Designing a minibinder against a Chryseobacterium Activator of Hsp90 ATPase homolog 1-like protein

The surface this binder covers is formed by strands, loops and a stretch of helix, with aromatic and aliphatic side chains lying among polar and charged ones. It belongs to the Activator of Hsp90 ATPase homolog 1-like protein of the Chryseobacterium group. The binder has 87 residues and four helices. Every structure here, and every gain, loss or neutral effect, is a computational estimate rather than a measurement.

Target sequence: METIKIDITILAPASKVWELYTQSAHIAKWNVVDNRWKCGASNVDFREGGEFKNTMSLKDGSYSFDYAGTFESIVPGQKIIYRTKDGRTVVVDFETIDPTTTRISQDIEPDKLNSFESQRQEYYNILNNFHKYVENH

Starting binder: GQSTKQLMKIVNLMKAAENPKVKDFLRSVKDRVVNAPNDSAILEKLFEDLKREAREAMASLGPGMFDKEILRQVVEVAEEMQKINAQ

Modelled complex:
Amino acid sequence: METIKIDITILAPASKVWELYTQSAHIAKWNVVDNRWKCGASNVDFREGGEFKNTMSLKDGSYSFDYAGTFESIVPGQKIIYRTKDGRTVVVDFETIDPTTTRISQDIEPDKLNSFESQRQEYYNILNNFHKYVENH
Amino acid sequence: GQSTKQLMKIVNLMKAAENPKVKDFLRSVKDRVVNAPNDSAILEKLFEDLKREAREAMASLGPGMFDKEILRQVVEVAEEMQKINAQ
């Protein structure tokens, strides 16, 4: 199956990018689909075998859902592999370009409910929200 | 994040529906789609079931009911998801 491959280069040290990506207090602030959604609760047991649950809520209060899964592999500062509750694998890589610049890359198994391009755009929008969050922190 | 396009179509239909039983059906549709494994055979059966159930609900409503159009659109959403699942 073809996977969604996205990346973004962030003007921040890898340690900062890792911290802001992996801590639930930060995740709850940047992990939004678009401006119709607000950041819900983030519950993260950040260890191999640990579970995560990020609650996504529409601003008008009409709907929420949980994006949940399990961490399968964690290479500190470099790589995270997790599996979503519906059984899709996501690989996240953190590459130090130089001491002040980090590339974060994602390789995402697409769901079978939505077009590949629609999913790629949504995942990229979330990654770009993270990019903006890091620049402001 | 998880792709939400098809779920948003279902949520919008649920908000537009007027009949409480149709709203309950749409909530069930949303929950079943959200919780379904990412498995082509399981999803194909789900989408066939959703189409059949929506058509049965349409048949149970009186002539001219607004919610018949809502249910027809559920069939269309299920058909679209079937197309994506087949790719």

Each mutant is made from the working design, the best so far, and compared with it. Edits always refer to the binder.

Problem: What follows from V11A in helix 1 together with N38Q in a loop?

Solution: The pair is predicted to impair binding and is dropped. Binder Val11 rests on target Tyr63, while binder Asn38 hydrogen-bonds to the target backbone at Asp86, Pro110 and Lys112. The mutant cannot be placed reliably, and either edit could be responsible.

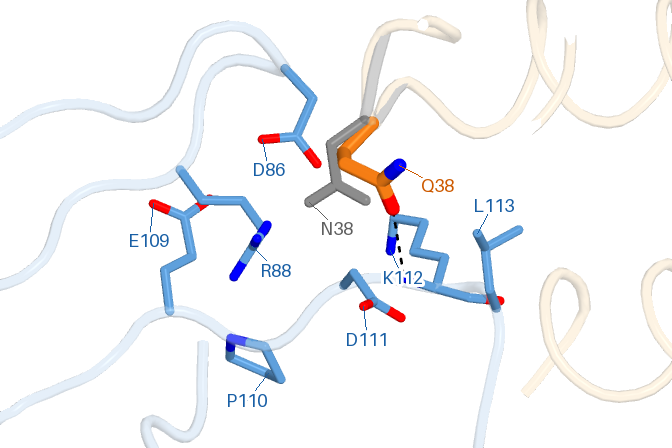
N38Q near target Asp86, Pro110 and Lys112, with the old side chain gray, the new one orange and target residues blue. Only one of the repeated predictions is pictured each time, with dashes for its possible hydrogen bonds; only those that persist from model to model count as bonds in the text.

Problem: How does V11Y fare alongside the loop edit P37H?

Solution: This mutant is predicted to bind worse and is set aside. Its position on the target is uncertain. Tyrosine may crowd target Tyr63, or losing proline may loosen the binder loop beside target Asp86, but the two effects cannot be separated.

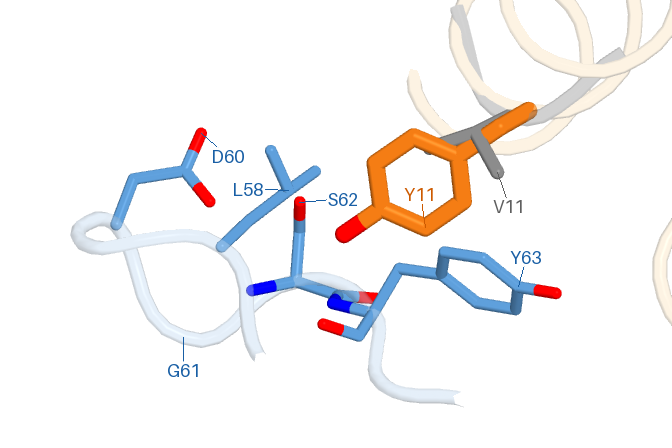
V11Y, overlaid on the earlier pose, near target Leu58 and Tyr63.

Problem: What does V33T do in helix 2?

Solution: It is computed to be unfavorable, so valine stays. Binder Val33 lies against target Leu113. Threonine has a similar shape but swaps a methyl for a hydroxyl, probably a poor match for leucine, though no dependable pose shows this.

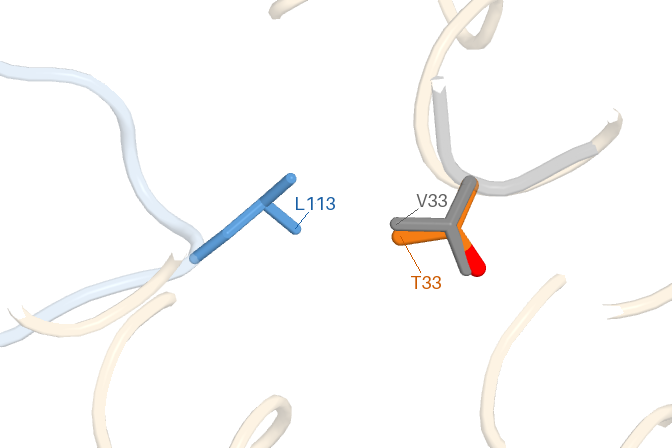
V33T, overlaid on the earlier pose, beside target Leu113.

Problem: What is the effect of T4Q in the N-terminal loop?

Solution: The modelled interaction gets weaker, and the edit is discarded. Binder Thr4 sits against target Trp37 and Phe65 and hydrogen-bonds to Glu122. Glutamine's contacts are unresolved, but a long polar chain may fit this aromatic spot less well than a compact, branched one.

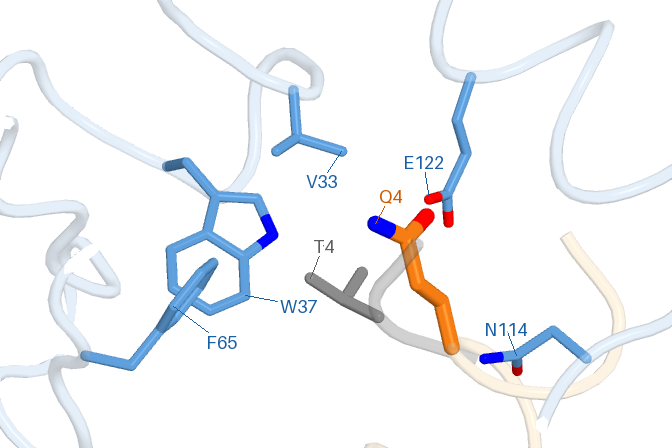
T4Q, overlaid on the earlier pose, near target Trp37, Phe65 and Glu122.

Problem: What happens with P37K alone?

Solution: It is predicted to destabilize the complex and is not kept. Binder Pro37 only grazes target Asp86, and the mutant has no trustworthy placement, so contacts explain little. Proline may help shape the loop that carries binder Asn38.

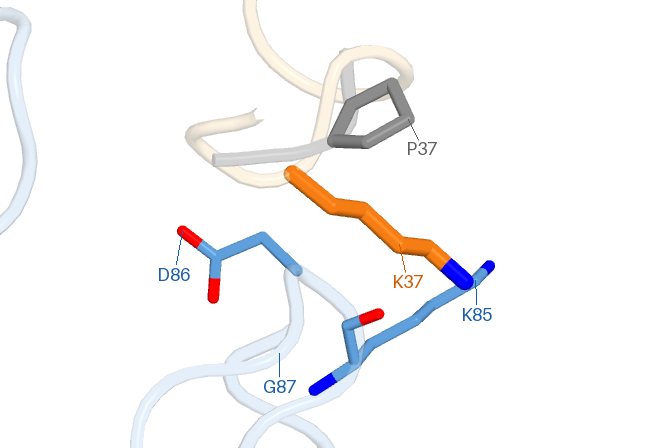
P37K, overlaid on the earlier pose, near target Lys85, Asp86 and Gly87.

Problem: How do G1M at the N-terminus and K5S in helix 1 act together?

Solution: They are predicted to improve binding, and both enter the working design. Binder Met1 keeps glycine's backbone hydrogen bond to target Tyr123, adds one to Tyr67, and reaches the target's nonpolar Val32, Val33, Met56 and Ile126. Binder Ser5 makes a backbone hydrogen bond to target Glu122, which lysine only brushed. Binder Leu7 and Val34 also meet target Phe65. Added hydrophobic burial may help, but neither edit can be credited alone.

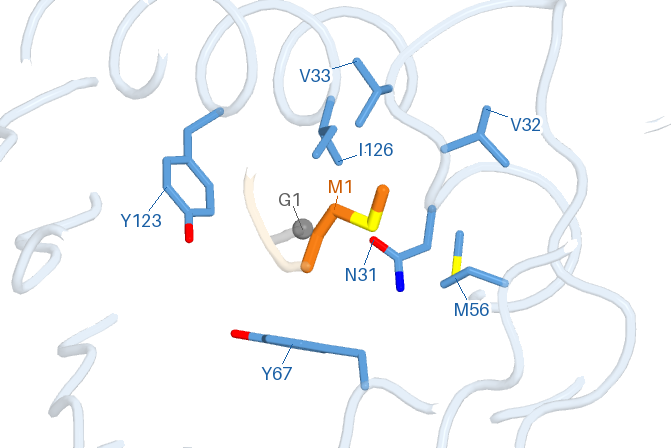
G1M among target Val32, Val33, Met56 and Ile126.

Problem: What does the loop edit N38K do?

Solution: The mutant is predicted to bind far worse, so asparagine remains. Besides bonding to the target backbone, binder Asn38 nestles among target Asp86, Arg88, Asp111 and Lys112. Lysine yields no reliable pose. Both it and the earlier glutamine are longer, suggesting that the site needs asparagine's short reach.

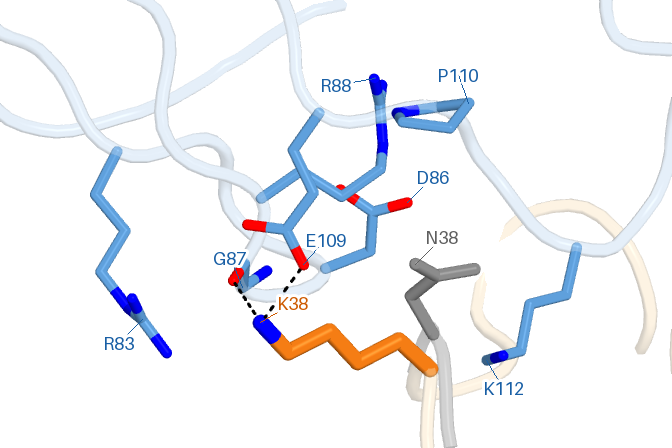
N38K near target Asp86, Arg88, Pro110 and Lys112.

Problem: How does K15Y in helix 1 compare?

Solution: It is computed to be unfavorable and is left behind. Binder Lys15 forms a salt bridge with target Asp60, whereas uncharged tyrosine finds no lasting partner. Losing the charge pair is the likely cost.

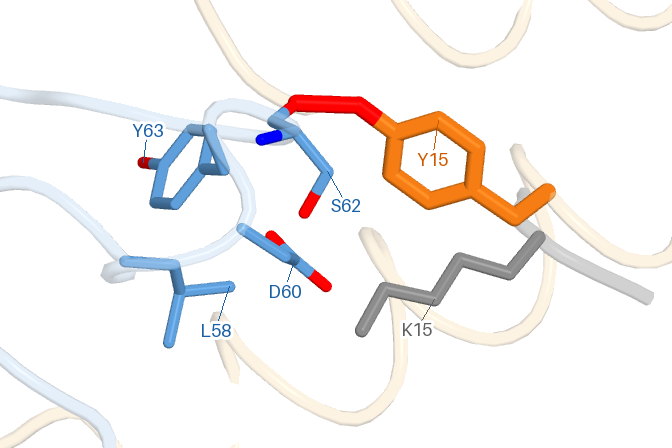
K15Y near target Asp60 and Ser62.

Problem: What comes of V34I in helix 2 with F47Y in helix 3?

Solution: The modelled interaction gets much weaker, and neither edit is kept. Binder Val34 touches target Phe65, and binder Phe47 touches target Leu113. Extra bulk or a hydroxyl could disturb these nonpolar contacts, but the mutant's arrangement is uncertain, as is each edit's share.

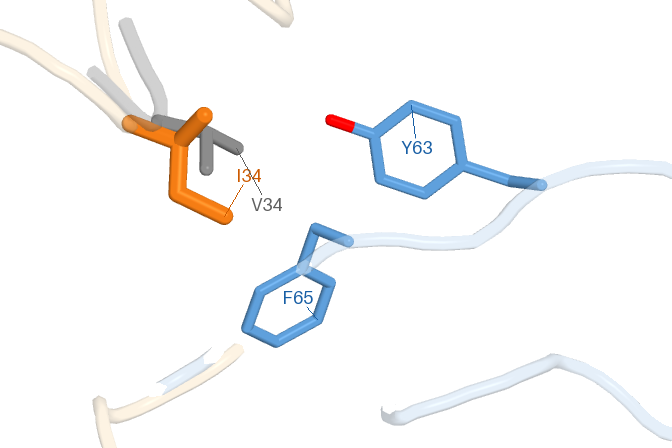
V34I beside target Tyr63 and Phe65.

Problem: What is the effect of G62D in a binder loop?

Solution: Predicted binding is about the same, and the working design keeps glycine. Neither residue makes a persistent contact with the target, which probably explains the indifference.

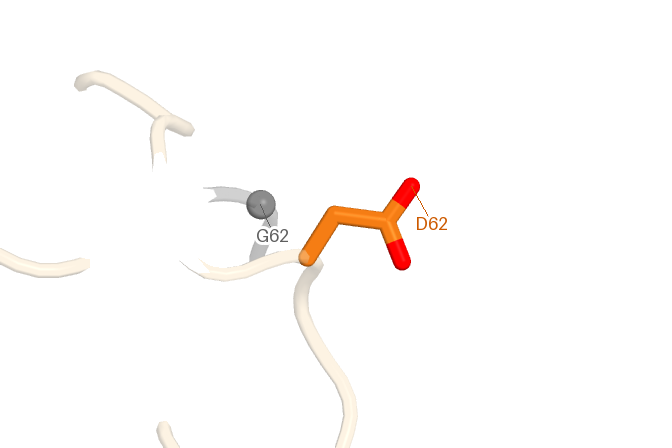
G62D, with no target residue close enough to draw.

Problem: What does Q2P do in the N-terminal loop?

Solution: It is predicted to stabilize the complex greatly and is carried forward. Binder Gln2 lay against target Tyr67, and proline meets both Tyr67 and Phe65. Its ring plausibly suits these aromatics while stiffening the loop. Binder Met1 also changes partners, gaining target Trp37 and a backbone hydrogen bond to Asn31 while losing Ile126 and its bonds to Tyr67 and Tyr123.

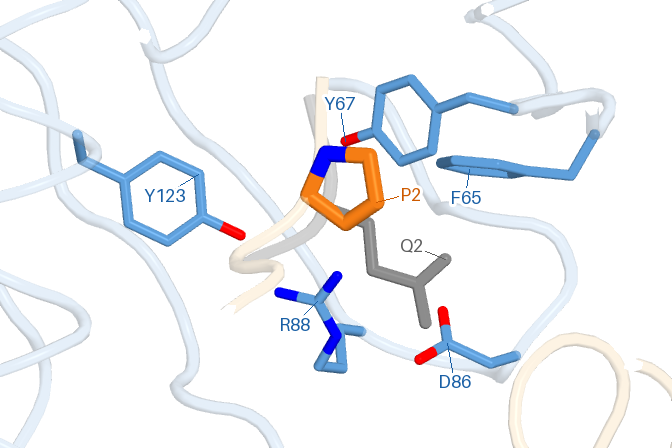
Q2P beside target Phe65 and Tyr67.

Problem: How does the loop edit T4V fare with Q6N in helix 1?

Solution: The pair is computed to be favorable and joins the working design. Binder Val4 gives up threonine's side-chain hydrogen bond to target Glu122, keeps the backbone one, and touches target Phe65 as well as Trp37. This fits the preference for compactness suggested by T4Q. Binder Asn6 retains a backbone hydrogen bond to target Asn114 and adds a bond to the backbone of target Leu113. Either edit may supply the gain.

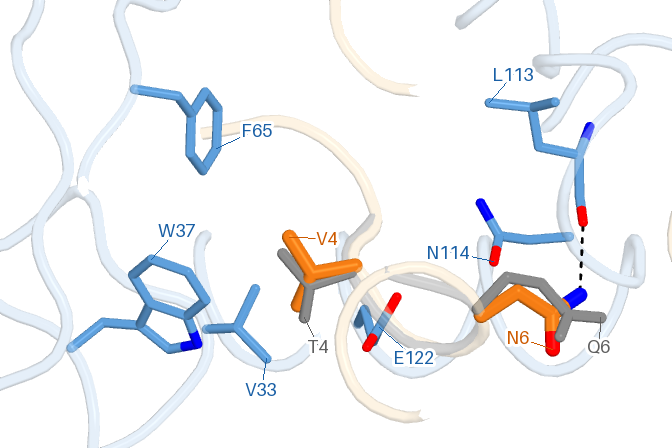
T4V and Q6N near target Trp37, Phe65, Leu113, Asn114 and Glu122.

Problem: What happens with D31T in helix 2?

Solution: The edit is predicted to impair binding, so aspartate stays. Binder Asp31 hydrogen-bonds to target Tyr63, while threonine holds no regular contact. The carboxylate is probably better placed to accept a bond from the tyrosine hydroxyl.

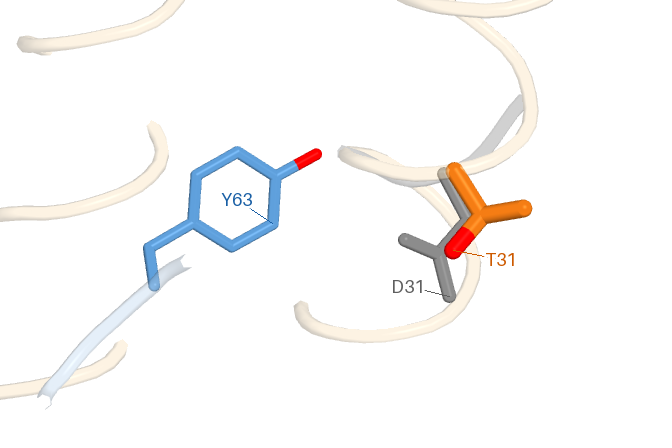
D31T beside target Tyr63.

Problem: What does M81K do in helix 4?

Solution: It is predicted to destabilize the complex severely and is discarded. Binder Met81 leans on target Leu113. Lysine keeps that contact and even bonds to the leucine's backbone, but binder Val33 loses target Leu113, and binder Ile84 and Asn85 lose target Lys112. A charge in this nonpolar cluster probably costs more than a hydrogen bond repays.

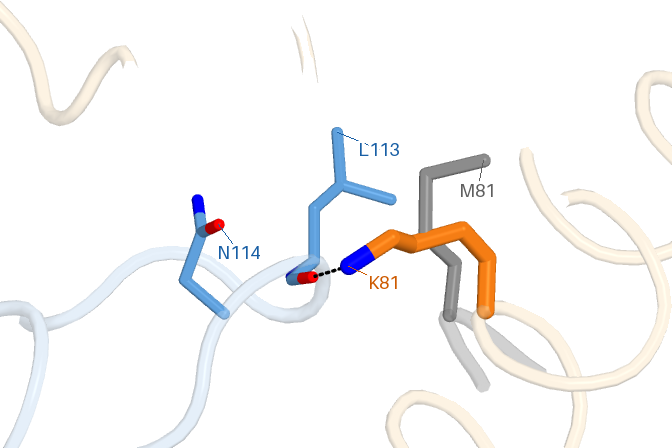
M81K near target Leu113 and Asn114.

Problem: How does K30A in helix 2 compare?

Solution: The modelled interaction gets stronger, and alanine is adopted. Like lysine, binder Ala30 touches target Tyr63, but now the backbones of binder Ala30 and Asp31 also hydrogen-bond to it. The smaller side chain may let the tyrosine settle closer to the helix.

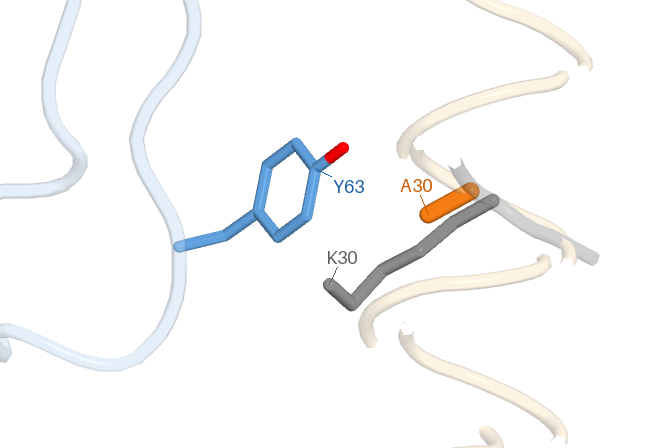
K30A beside target Tyr63.

Problem: What follows from M1G at the N-terminus with F47L in helix 3?

Solution: The pair is computed to be roughly neutral, and the working design stands. Binder Gly1 keeps the backbone bond to target Asn31 but sheds methionine's nonpolar contacts, and binder Leu47 only skims target Leu113. Binder Asn85 gains a backbone bond to target Lys112, yet the contacts do not readily explain the tie. The result cautions against crediting Met1 alone for the earlier gain.

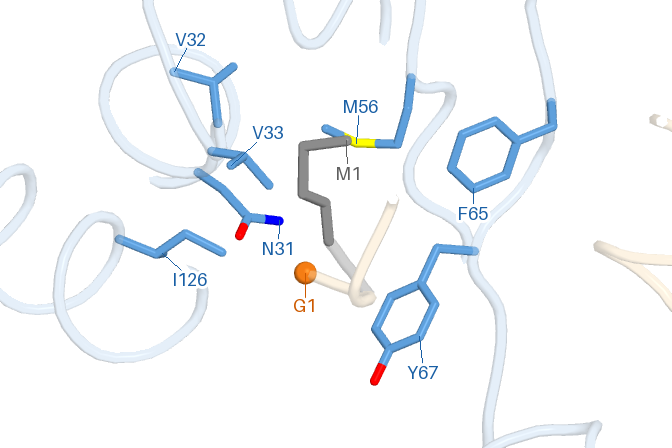
M1G near target Asn31, Val32, Val33 and Met56.

The best design overall carries G1M, Q2P, T4V, K5S, Q6N and K30A. It is predicted to bind far better than the start, and its interface is modelled with confidence.

Final binder: MPSVSNLMKIVNLMKAAENPKVKDFLRSVADRVVNAPNDSAILEKLFEDLKREAREAMASLGPGMFDKEILRQVVEVAEEMQKINAQ

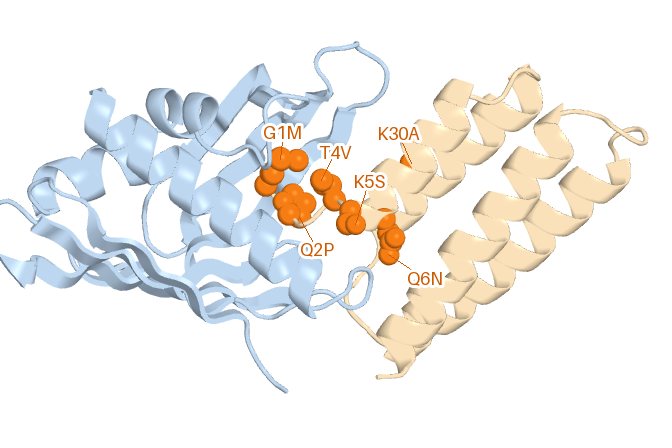
The final complex, with the target pale blue, the binder pale orange and side chains that differ from the start as orange spheres.

The predictions favor a binder that lays compact, nonpolar side chains on target Trp37, Phe65 and Tyr67. Proline at binder position 2 has the clearest support, while Val4 with Asn6, and Met1 with Ser5, are supported only as pairs. Around target Leu113, they favor hydrophobic residues, notably binder Val33 and Met81. Binder Val34 and Phe47 are retained, although leucine at 47 appears tolerated alongside M1G.

Target Tyr63 is best served in the models by a small residue at binder position 30 and an acceptor such as aspartate at 31. The predictions also favor binder Lys15 opposite target Asp60, and binder Pro37 followed by Asn38, whose short amide bonds to the target backbone. They disfavor longer side chains at binder position 38, a long polar one at 4, loss of the polar partners at 15 and 31, and added polarity or charge at 33 and 81.